Reshaping a minibinder against a TNase-like domain

A tryptophan, the only one in the binding site, sits in a loop of our target, a TNase-like domain-containing protein from Alphaproteobacteria. The binder is an 86-residue miniprotein. Nothing here has been made or assayed: structures and binding effects alike are predictions.

Target sequence: MIRTMAGATIAALAVAGLATTAAARRYQPPSSPLPIAATTGVPTSIHDGDTFRFGKLRVRVWGIDAPELETQFGPAARAQLVQLVADRRVTCRDTGKRNHDRIVAQCWNWQGIDLAAAMTRTGWAVNWSTFSHGRYLADQQAAQRERRGVFAYGVQPWR

Starting binder: MEIFKLQLEFDGIQVTAYVLAENLEEGEKKLKAFVEEYKPYSEDIKYEVELFNDKEYLKEKLEKAIDLASDYYKENIKKILKFIDK

A model of the two together, with the target as the first chain:
């Protein structure tokens, strides 16, 4: 039972993170040291292999890139994420990064499986080292060695 | 300075966040700005703000999160961690 709490008033510490464009400022809140937020719920739709929704809230899975839905391997990548989620609860840790109107988050399914790791290990996403700092590279290399997912078709990592 | 916890819920979605503030009034203001980001997603957002005392729990969560955070958020996380370690 969560109640709406009224009452809000002031304070802010030094706020100077708004040297960016208006769009970038909108997606990276400028004014306060916000902690990492955890979001838990049952995804209401899965768009592709690295994007899903909690209602209107769009989530981009951190650290990986999956084939776009409209491409040859998009539907299979989406299907893999659908299987990993299995219409059950997903917990996401918000990184504070924003991609357009999506929160960028590390997410785990109800079994505690890191969705990015599993998508990469099955060969339906690739490690995006710029953002992941190599976190999913071992999963990708395993998928390459075992010719899983896109790697069964000779695809080379695109990130 | 104290740590305040936000518990936010809408449409079966639960969001938990933390902020450093001088008092409850300041904490609520900071967290209300964060809640405003979620208002486009639901007409029925419920939230609670309260003093949070379990610093060791929060420290563990922030230490796991800092490497994932944008550079912008890393400085904010470091400030909270410094406060906890004081």
């Amino acid at each position: 039972m969560i109640r709406t709490m009224a009452g809000a008033t002031i304070a802010a510490l030094a706020v100077a993170g708004l040297a960016t464009t208006a769009a970038a400022r909108r997606y990276q809140p400028p004014s306060s040291p916000l902690p990492i937020a955890a979001t838990t719920g049952v995804p209401t739709s899965i768009h592709d292999g690295d994007t899903f929704r909690f209602g209107k809230l769009r989530v981009r899975v951190w650290g990986i890139d999956a084939p776009e839905l409209e491409t040859q391997f998009g539907p299979a990548a989406r299907a893999q994420l659908v299987q990993l989620v299995a219409d059950r609860r997903v917990t996401c840790r918000d990184t504070g990064k924003r991609n357009h109107d999506r929160i960028v988050a590390q997410c785990w399914n109800w079994q505690g499986i890191d969705l990015a790791a599993a998508m990469t290990r099955t060969g339906w996403a690739v490690n995006w080292s710029t953002f992941s700092h190599g976190r999913y590279l071992a999963d990708q290399q395993a998928a390459q060695r075992e010719r899983r997912g896109v790697f069964a078709y000779g695809v080379q990592p695109w990130r | 300075m104290e740590i305040f916890k936000l518990q936010l819920e809408f449409d079966g979605i639960q969001v938990t966040a933390y902020v450093l503030a001088e008092n409850l009034e300041e904490g609520e203001k900071k967290l209300k700005a964060f809640v405003e980001e979620y208002k486009p997603y639901s007409e029925d957002i419920k939230y609670e703000v309260e003093l949070f005392n379990d610093k060791e729990y929060l420290k563990e969560k922030l230490e796991k999160a800092i490497d994932l955070a944008s550079d912008y958020y890393k400085e904010n996380i470091k400030k909270i961690l410094k406060f906890i370690d004081k």

At the outset, the binder's second strand pairs with target Ala38 and Thr40 through backbone hydrogen bonds, while binder Leu68 rests against that tryptophan, Trp62. Each mutant is compared with the working design, the best binder so far. Swapped residues always belong to the binder.

Q: Does swapping Tyr47 to Ser and Leu68 to Tyr weaken predicted binding?

A: No, it looks unaffected, and the working design stays. Leu68, in helix 2, touches target Trp62, Thr95 and Gln106. Tyrosine gives up Thr95 but reaches target Arg135 with a hydrogen bond as the pose shifts, perhaps an even trade. Position 47 loses only a faint contact with target Arg3.

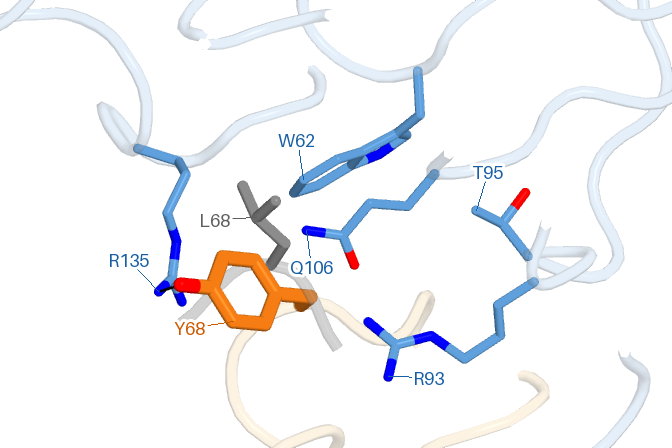
Leu68 to Tyr near target Trp62, Thr95, Gln106 and Arg135, with the old side chain gray, the new one orange and target residues blue. The close-ups each come from a single predicted structure, whose polar contacts are dashed; the description keeps to bonds found in a majority of the models.

Q: With Glu25 to Asp and Tyr38 to Ser, would you expect a stronger or weaker binder?

A: Weaker, by prediction, so neither swap is kept. In helix 1, Tyr38 leans on target Leu57, while Glu25 only grazes target Thr9. Tiny serine may leave the greasy leucine uncovered, but the mutant cannot be placed reliably on the target, so that remains a guess.

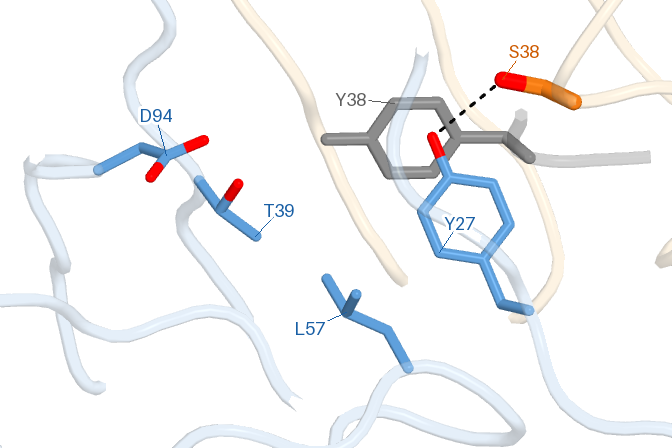
Tyr38 to Ser, with target Tyr27, Thr39, Leu57 and Asp94.

Q: If Ile45 to Val and Tyr72 to Glu go in, is the modelled complex more or less stable?

A: More stable, and this becomes the working design. Tyr72, in helix 3, touches target Pro29 and hydrogen-bonds to the backbone of Pro30. Glutamate holds nothing consistently, and neither does either residue at loop position 45. The binder resettles, however, bringing its Val19 against target Leu34 and its Tyr73 against target Pro35, which may outweigh the loss.

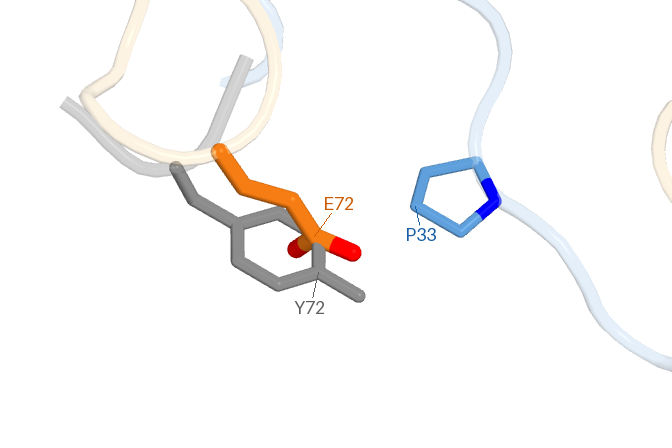
Tyr72 to Glu near target Pro33, with the old binder overlaid on the new pose.

Q: Does Lys64 to Arg weaken binding in the model?

A: No, it strengthens predicted binding and is carried forward. Both positive side chains merely brush target Arg93 from helix 2, so local contacts do not explain the gain. In the shifted pose, binder Glu37 meets target Ser31 and binder Tyr41 reaches target Gln28 and Pro30, while binder Tyr73 leaves target Pro35.

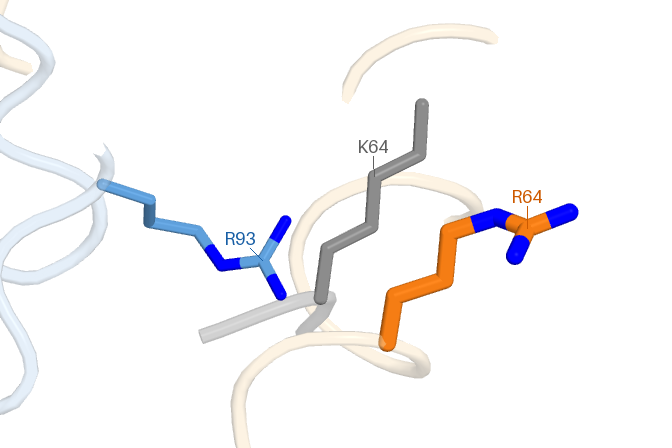
Lys64 to Arg beside target Arg93.

Q: Would you predict a stronger or weaker binder from Pro40 to Gln and Leu68 to Ile?

A: Stronger in the model, and both swaps stay. Isoleucine keeps leucine's contacts with target Trp62 and Gln106, and trades a backbone hydrogen bond to Lys97 for contact with Arg93 and Thr95. Its branching may suit this patch. Position 40 remains peripheral, though removing proline could relax helix 1. The pose also moves, pairing binder Glu37 with target Arg98 and binder Phe10 with target Leu57, so credit cannot be divided.

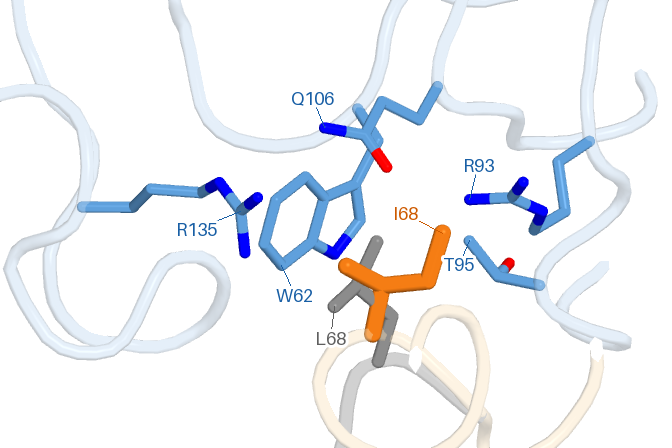
Leu68 to Ile among target Trp62, Arg93, Thr95, Gln106 and Arg135.

Q: Do Ile13 to Leu and Phe34 to Met make the computed complex more or less stable?

A: Much less stable, and both are dropped. The contacts hardly explain it: Leu13 keeps target Gly41 and Phe54 and adds Thr39, while Met34 still meets target Pro35 and Ala37. Binder Phe10 does lose target Leu57, and binder Ile68 loses target Arg93. Possibly strand-favoring isoleucine or the rigid ring supports the interface better than its replacement.

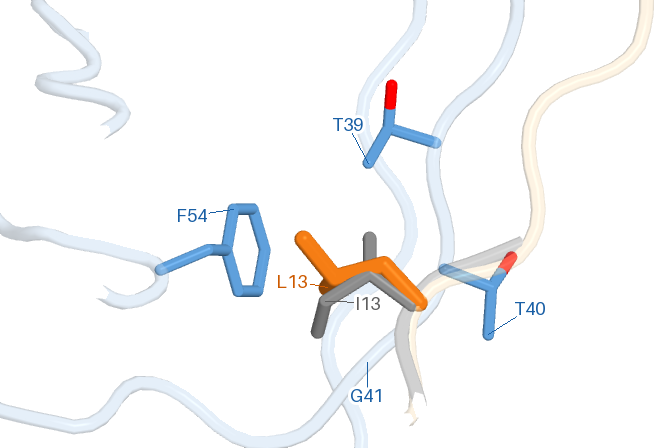
Ile13 to Leu near target Thr39, Thr40, Gly41 and Phe54, with the old binder overlaid on the new pose.

Q: Is Tyr41 to Trp expected to weaken binding?

A: Yes, predicted binding falls sharply, so tyrosine stays. Tyr41, in helix 1, lies against target Lys56 and Leu57. Tryptophan keeps both and adds target Tyr27, but the pose shifts and binder Ile68 parts from target Arg93. The bigger ring may gain its extra contact at the expense of the overall fit.

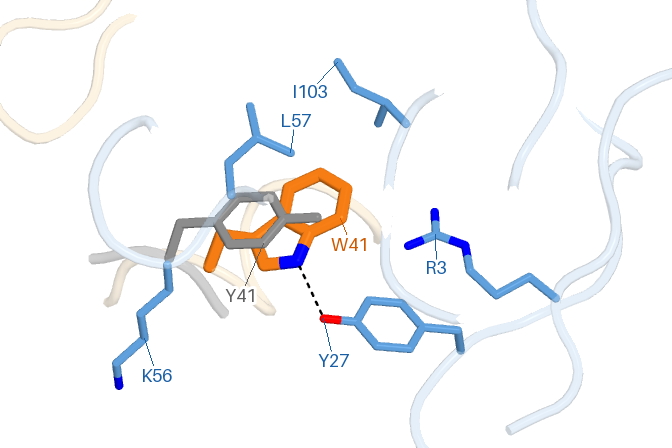
Tyr41 to Trp, with target Arg3, Tyr27, Lys56, Leu57 and Ile103.

Q: Take Tyr38 to Trp, Ser70 to Thr, Glu72 to Asp and Ile77 to Asn together: a stronger or weaker predicted binder?

A: Far weaker, and the mutant is set aside. Ser70, in a loop, hydrogen-bonds to the backbone of target Thr95 and touches Gly96 and Lys97; threonine only skims Lys97. Polar Asn77 loosens isoleucine's hydrophobic hold on target Ile36. Trp38 firms up contact with target Leu57, while Asp72 loses faint contacts. Positions 70 and 77 are plausible culprits, though neither is isolated.

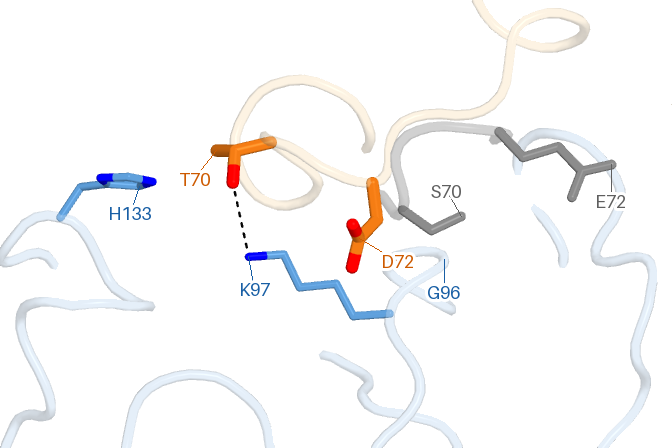
Ser70 to Thr and Glu72 to Asp near target Gly96, Lys97 and His133, with the old binder overlaid on the new pose.

Q: With Thr16 to Ala, Ala65 to Leu, Ala69 to Ile and Glu72 to Asp, is the predicted complex more or less stable?

A: Less stable, so the working design is unchanged. Ala16 retains the strand's hydrogen bond to target Ala38, which needs only backbone atoms. Ile69 gains a firmer contact with target Thr95, but Leu65 only grazes target Arg93, where alanine sits snugly, and Asp72 holds nothing. The added bulk may displace helix 2, since binder Ile68 also loses that arginine.

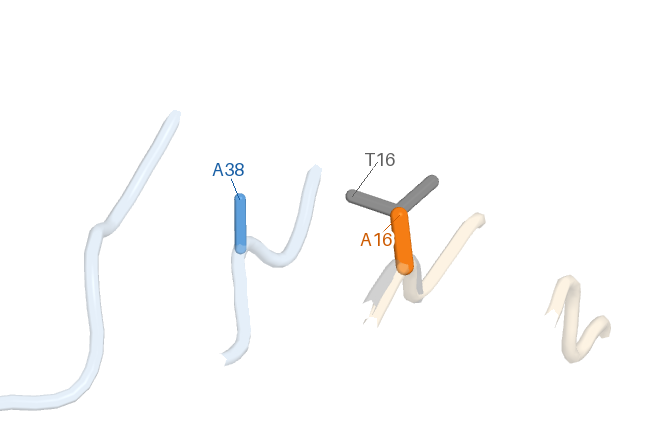
Thr16 to Ala beside target Ala38, with the old binder overlaid on the new pose.

Q: Do Arg64 to Tyr and Tyr73 to Phe weaken modelled binding?

A: Yes, greatly, and neither is kept. Tyr64 gains real contact with target Arg93 and Trp108. Tyr73, however, nestles among target Leu34, Pro35, Asp94, Thr95 and Gly96 and hydrogen-bonds to the Pro35 backbone. Phenylalanine, lacking the hydroxyl, loses that bond along with Asp94 and Gly96, though it picks up Ile36. The missing anchor may be the cost, but both swaps could contribute.

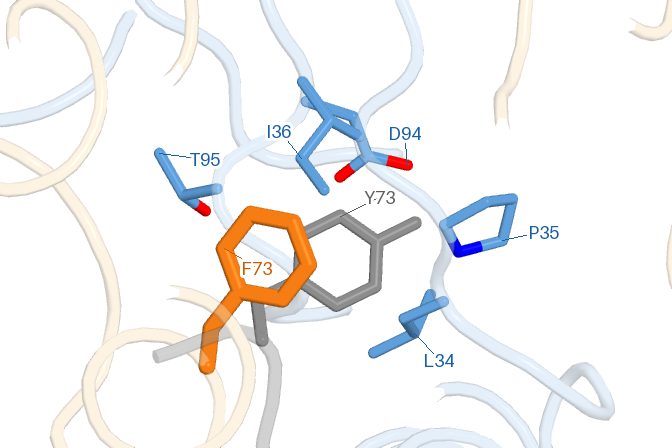
Tyr73 to Phe among target Leu34, Pro35, Ile36, Asp94 and Thr95, with the old binder overlaid on the new pose.

Q: After Tyr41 to Glu and Lys79 to Gln, would you call the modelled binder stronger or weaker?

A: Neither; it is comparable, and the working design stands. Glu41 gives up tyrosine's hold on target Leu57 and scarcely reaches Lys56, and position 79 has no lasting contact either way. New hydrogen bonds from binder Glu37 and Tyr38 to target Ser31 and Tyr27 may compensate. A ring at 41 appears dispensable.

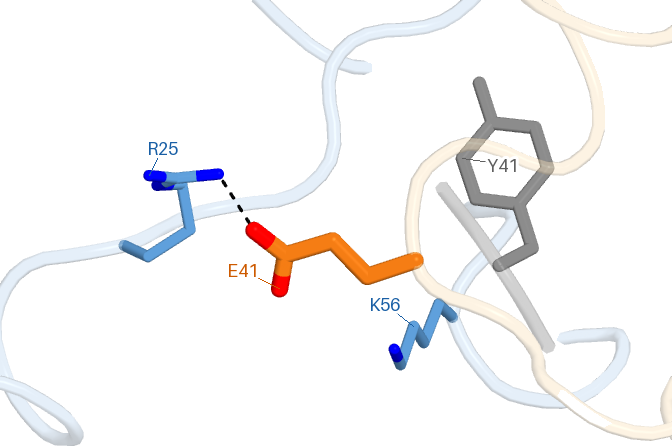
Tyr41 to Glu near target Arg25 and Lys56, with the old binder overlaid on the new pose.

Q: If Lys61 to Glu goes in, is the complex predicted to be more or less stable?

A: More stable, and the swap joins the working design. Lys61, in helix 2, has no regular partner, whereas glutamate forms a salt bridge with target Arg93. Offering the arginine an opposite charge is the likely benefit. The pose adjusts too: binder Tyr18 gains target Ile36, and binder Glu37 loses its salt bridge to target Arg98.

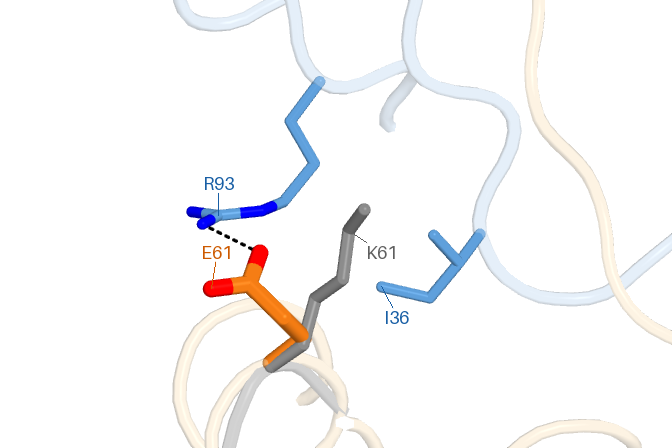
Lys61 to Glu near target Ile36 and Arg93, with the old binder overlaid on the new pose.

Q: Does combining Lys30 to Ile, Glu48 to Ser, Arg64 to Lys and Ala65 to His weaken predicted binding?

A: No, it strengthens it, and all four are carried forward. Ile30, in helix 1, lays a hydrophobic side chain on target Pro33 and Pro35, which lysine leaves alone. His65 keeps alanine's contact with target Arg93, adds Ile36 and hydrogen-bonds to the Asp94 backbone, as leucine could not. Arg64 has come to hold its charge near target Arg93; the restored lysine rests against it instead, so the preference here seems to depend on context. Position 48 stays clear. Binder Tyr18 also extends the strand pairing to target Ile36. Any of these gains may matter.

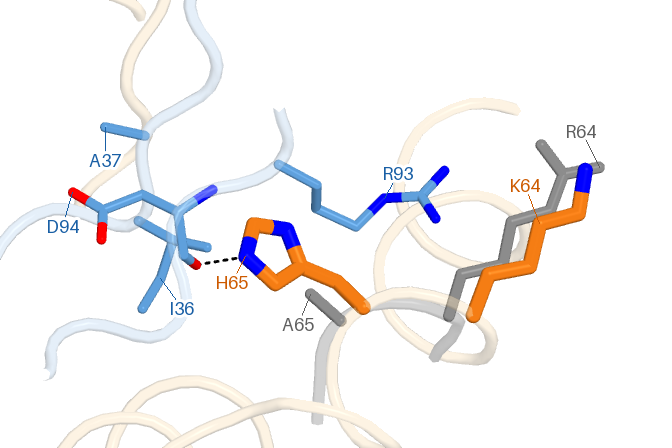
Ala65 to His and Arg64 to Lys, with target Ile36, Ala37, Arg93 and Asp94.

Q: Should Leu24 to Arg give a stronger or weaker binder?

A: Neither; predicted binding is much as before, and leucine stays. This helix 1 position makes no sustained target contact with either side chain, which probably explains why the new charge matters so little.

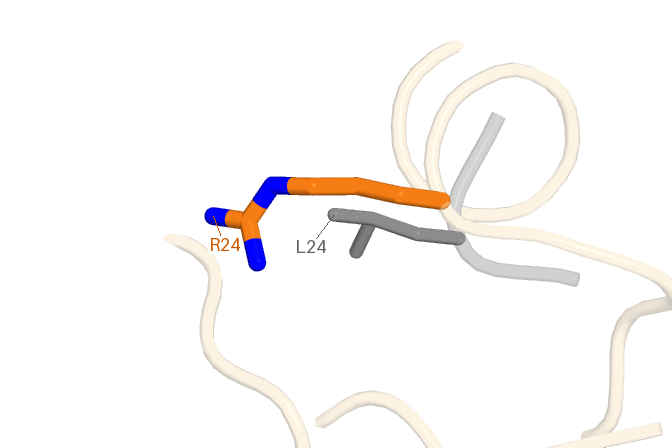
Leu24 to Arg, with no target residue near enough to draw.

Q: Do Leu20 to Phe, Tyr41 to Phe, His65 to Asn and Ile68 to Leu leave the modelled complex more or less stable?

A: Far less stable, so none is adopted. Asn65 loses histidine's contact with target Ile36 and its bond to Asp94, and just brushes Arg93. Leu68 retains target Trp62 and Gln106 but releases Arg93 and Thr95. Phe41 adds target Tyr27 and Pro30, and position 20 stays off the interface. A loosened helix 2 is a plausible cause, though Phe41 echoes the extra Tyr27 contact seen with tryptophan.

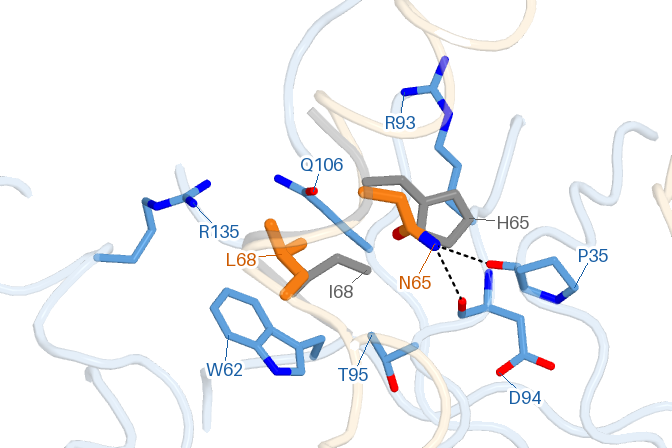
Ile68 to Leu and His65 to Asn, with target Pro35, Trp62, Arg93, Asp94, Thr95, Gln106 and Arg135.

The best design overall is the mutant that introduces Ile30 and His65. It is predicted to bind far better than the start, with a confidently modelled interface.

Final binder: MEIFKLQLEFDGIQVTAYVLAENLEEGEKILKAFVEEYKQYSEDVKYSVELFNDKEYLKEELEKHIDIASDEYKENIKKILKFIDK

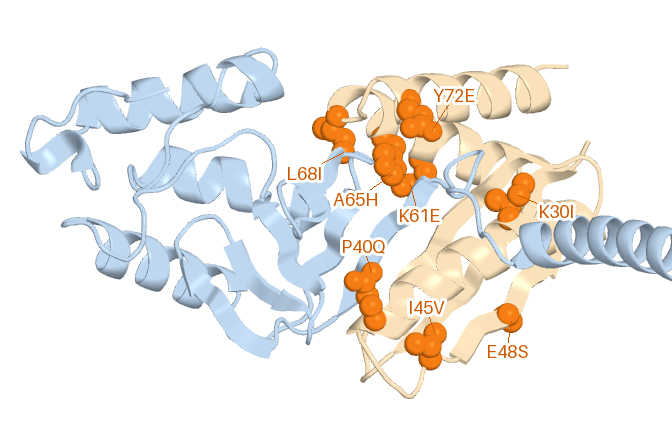
The whole final complex, target pale blue and binder pale orange, with side chains that differ from the start as orange spheres.

What does this target want? The predictions favor a strand whose binder positions 14, 16 and 18 pair with the backbone of target Thr40, Ala38 and Ile36. Hydrophobic side chains surround it: binder Ile13 against target Phe54, binder Ile30, Leu31 and Phe34 over target Pro35, and binder Ile77 against target Ile36.

Around target Arg93, they favor an acid at binder position 61, the clearest single-swap lesson, along with a hydrogen-bonding histidine at 65 and a branched isoleucine at 68 that also reaches target Trp62. Small Ser70 and the hydroxyl-bearing ring of Tyr73 tie the binder to the target's backbone. These latter preferences come from combined swaps and are less certain.

The predictions argue against tryptophan at binder position 41 and, more tentatively, against serine at 38, a polar residue at 77, or losing the hydrogen bonds at 65, 70 and 73. Even conservative swaps deserve caution, and an extra contact helps little if the rest of the interface slips.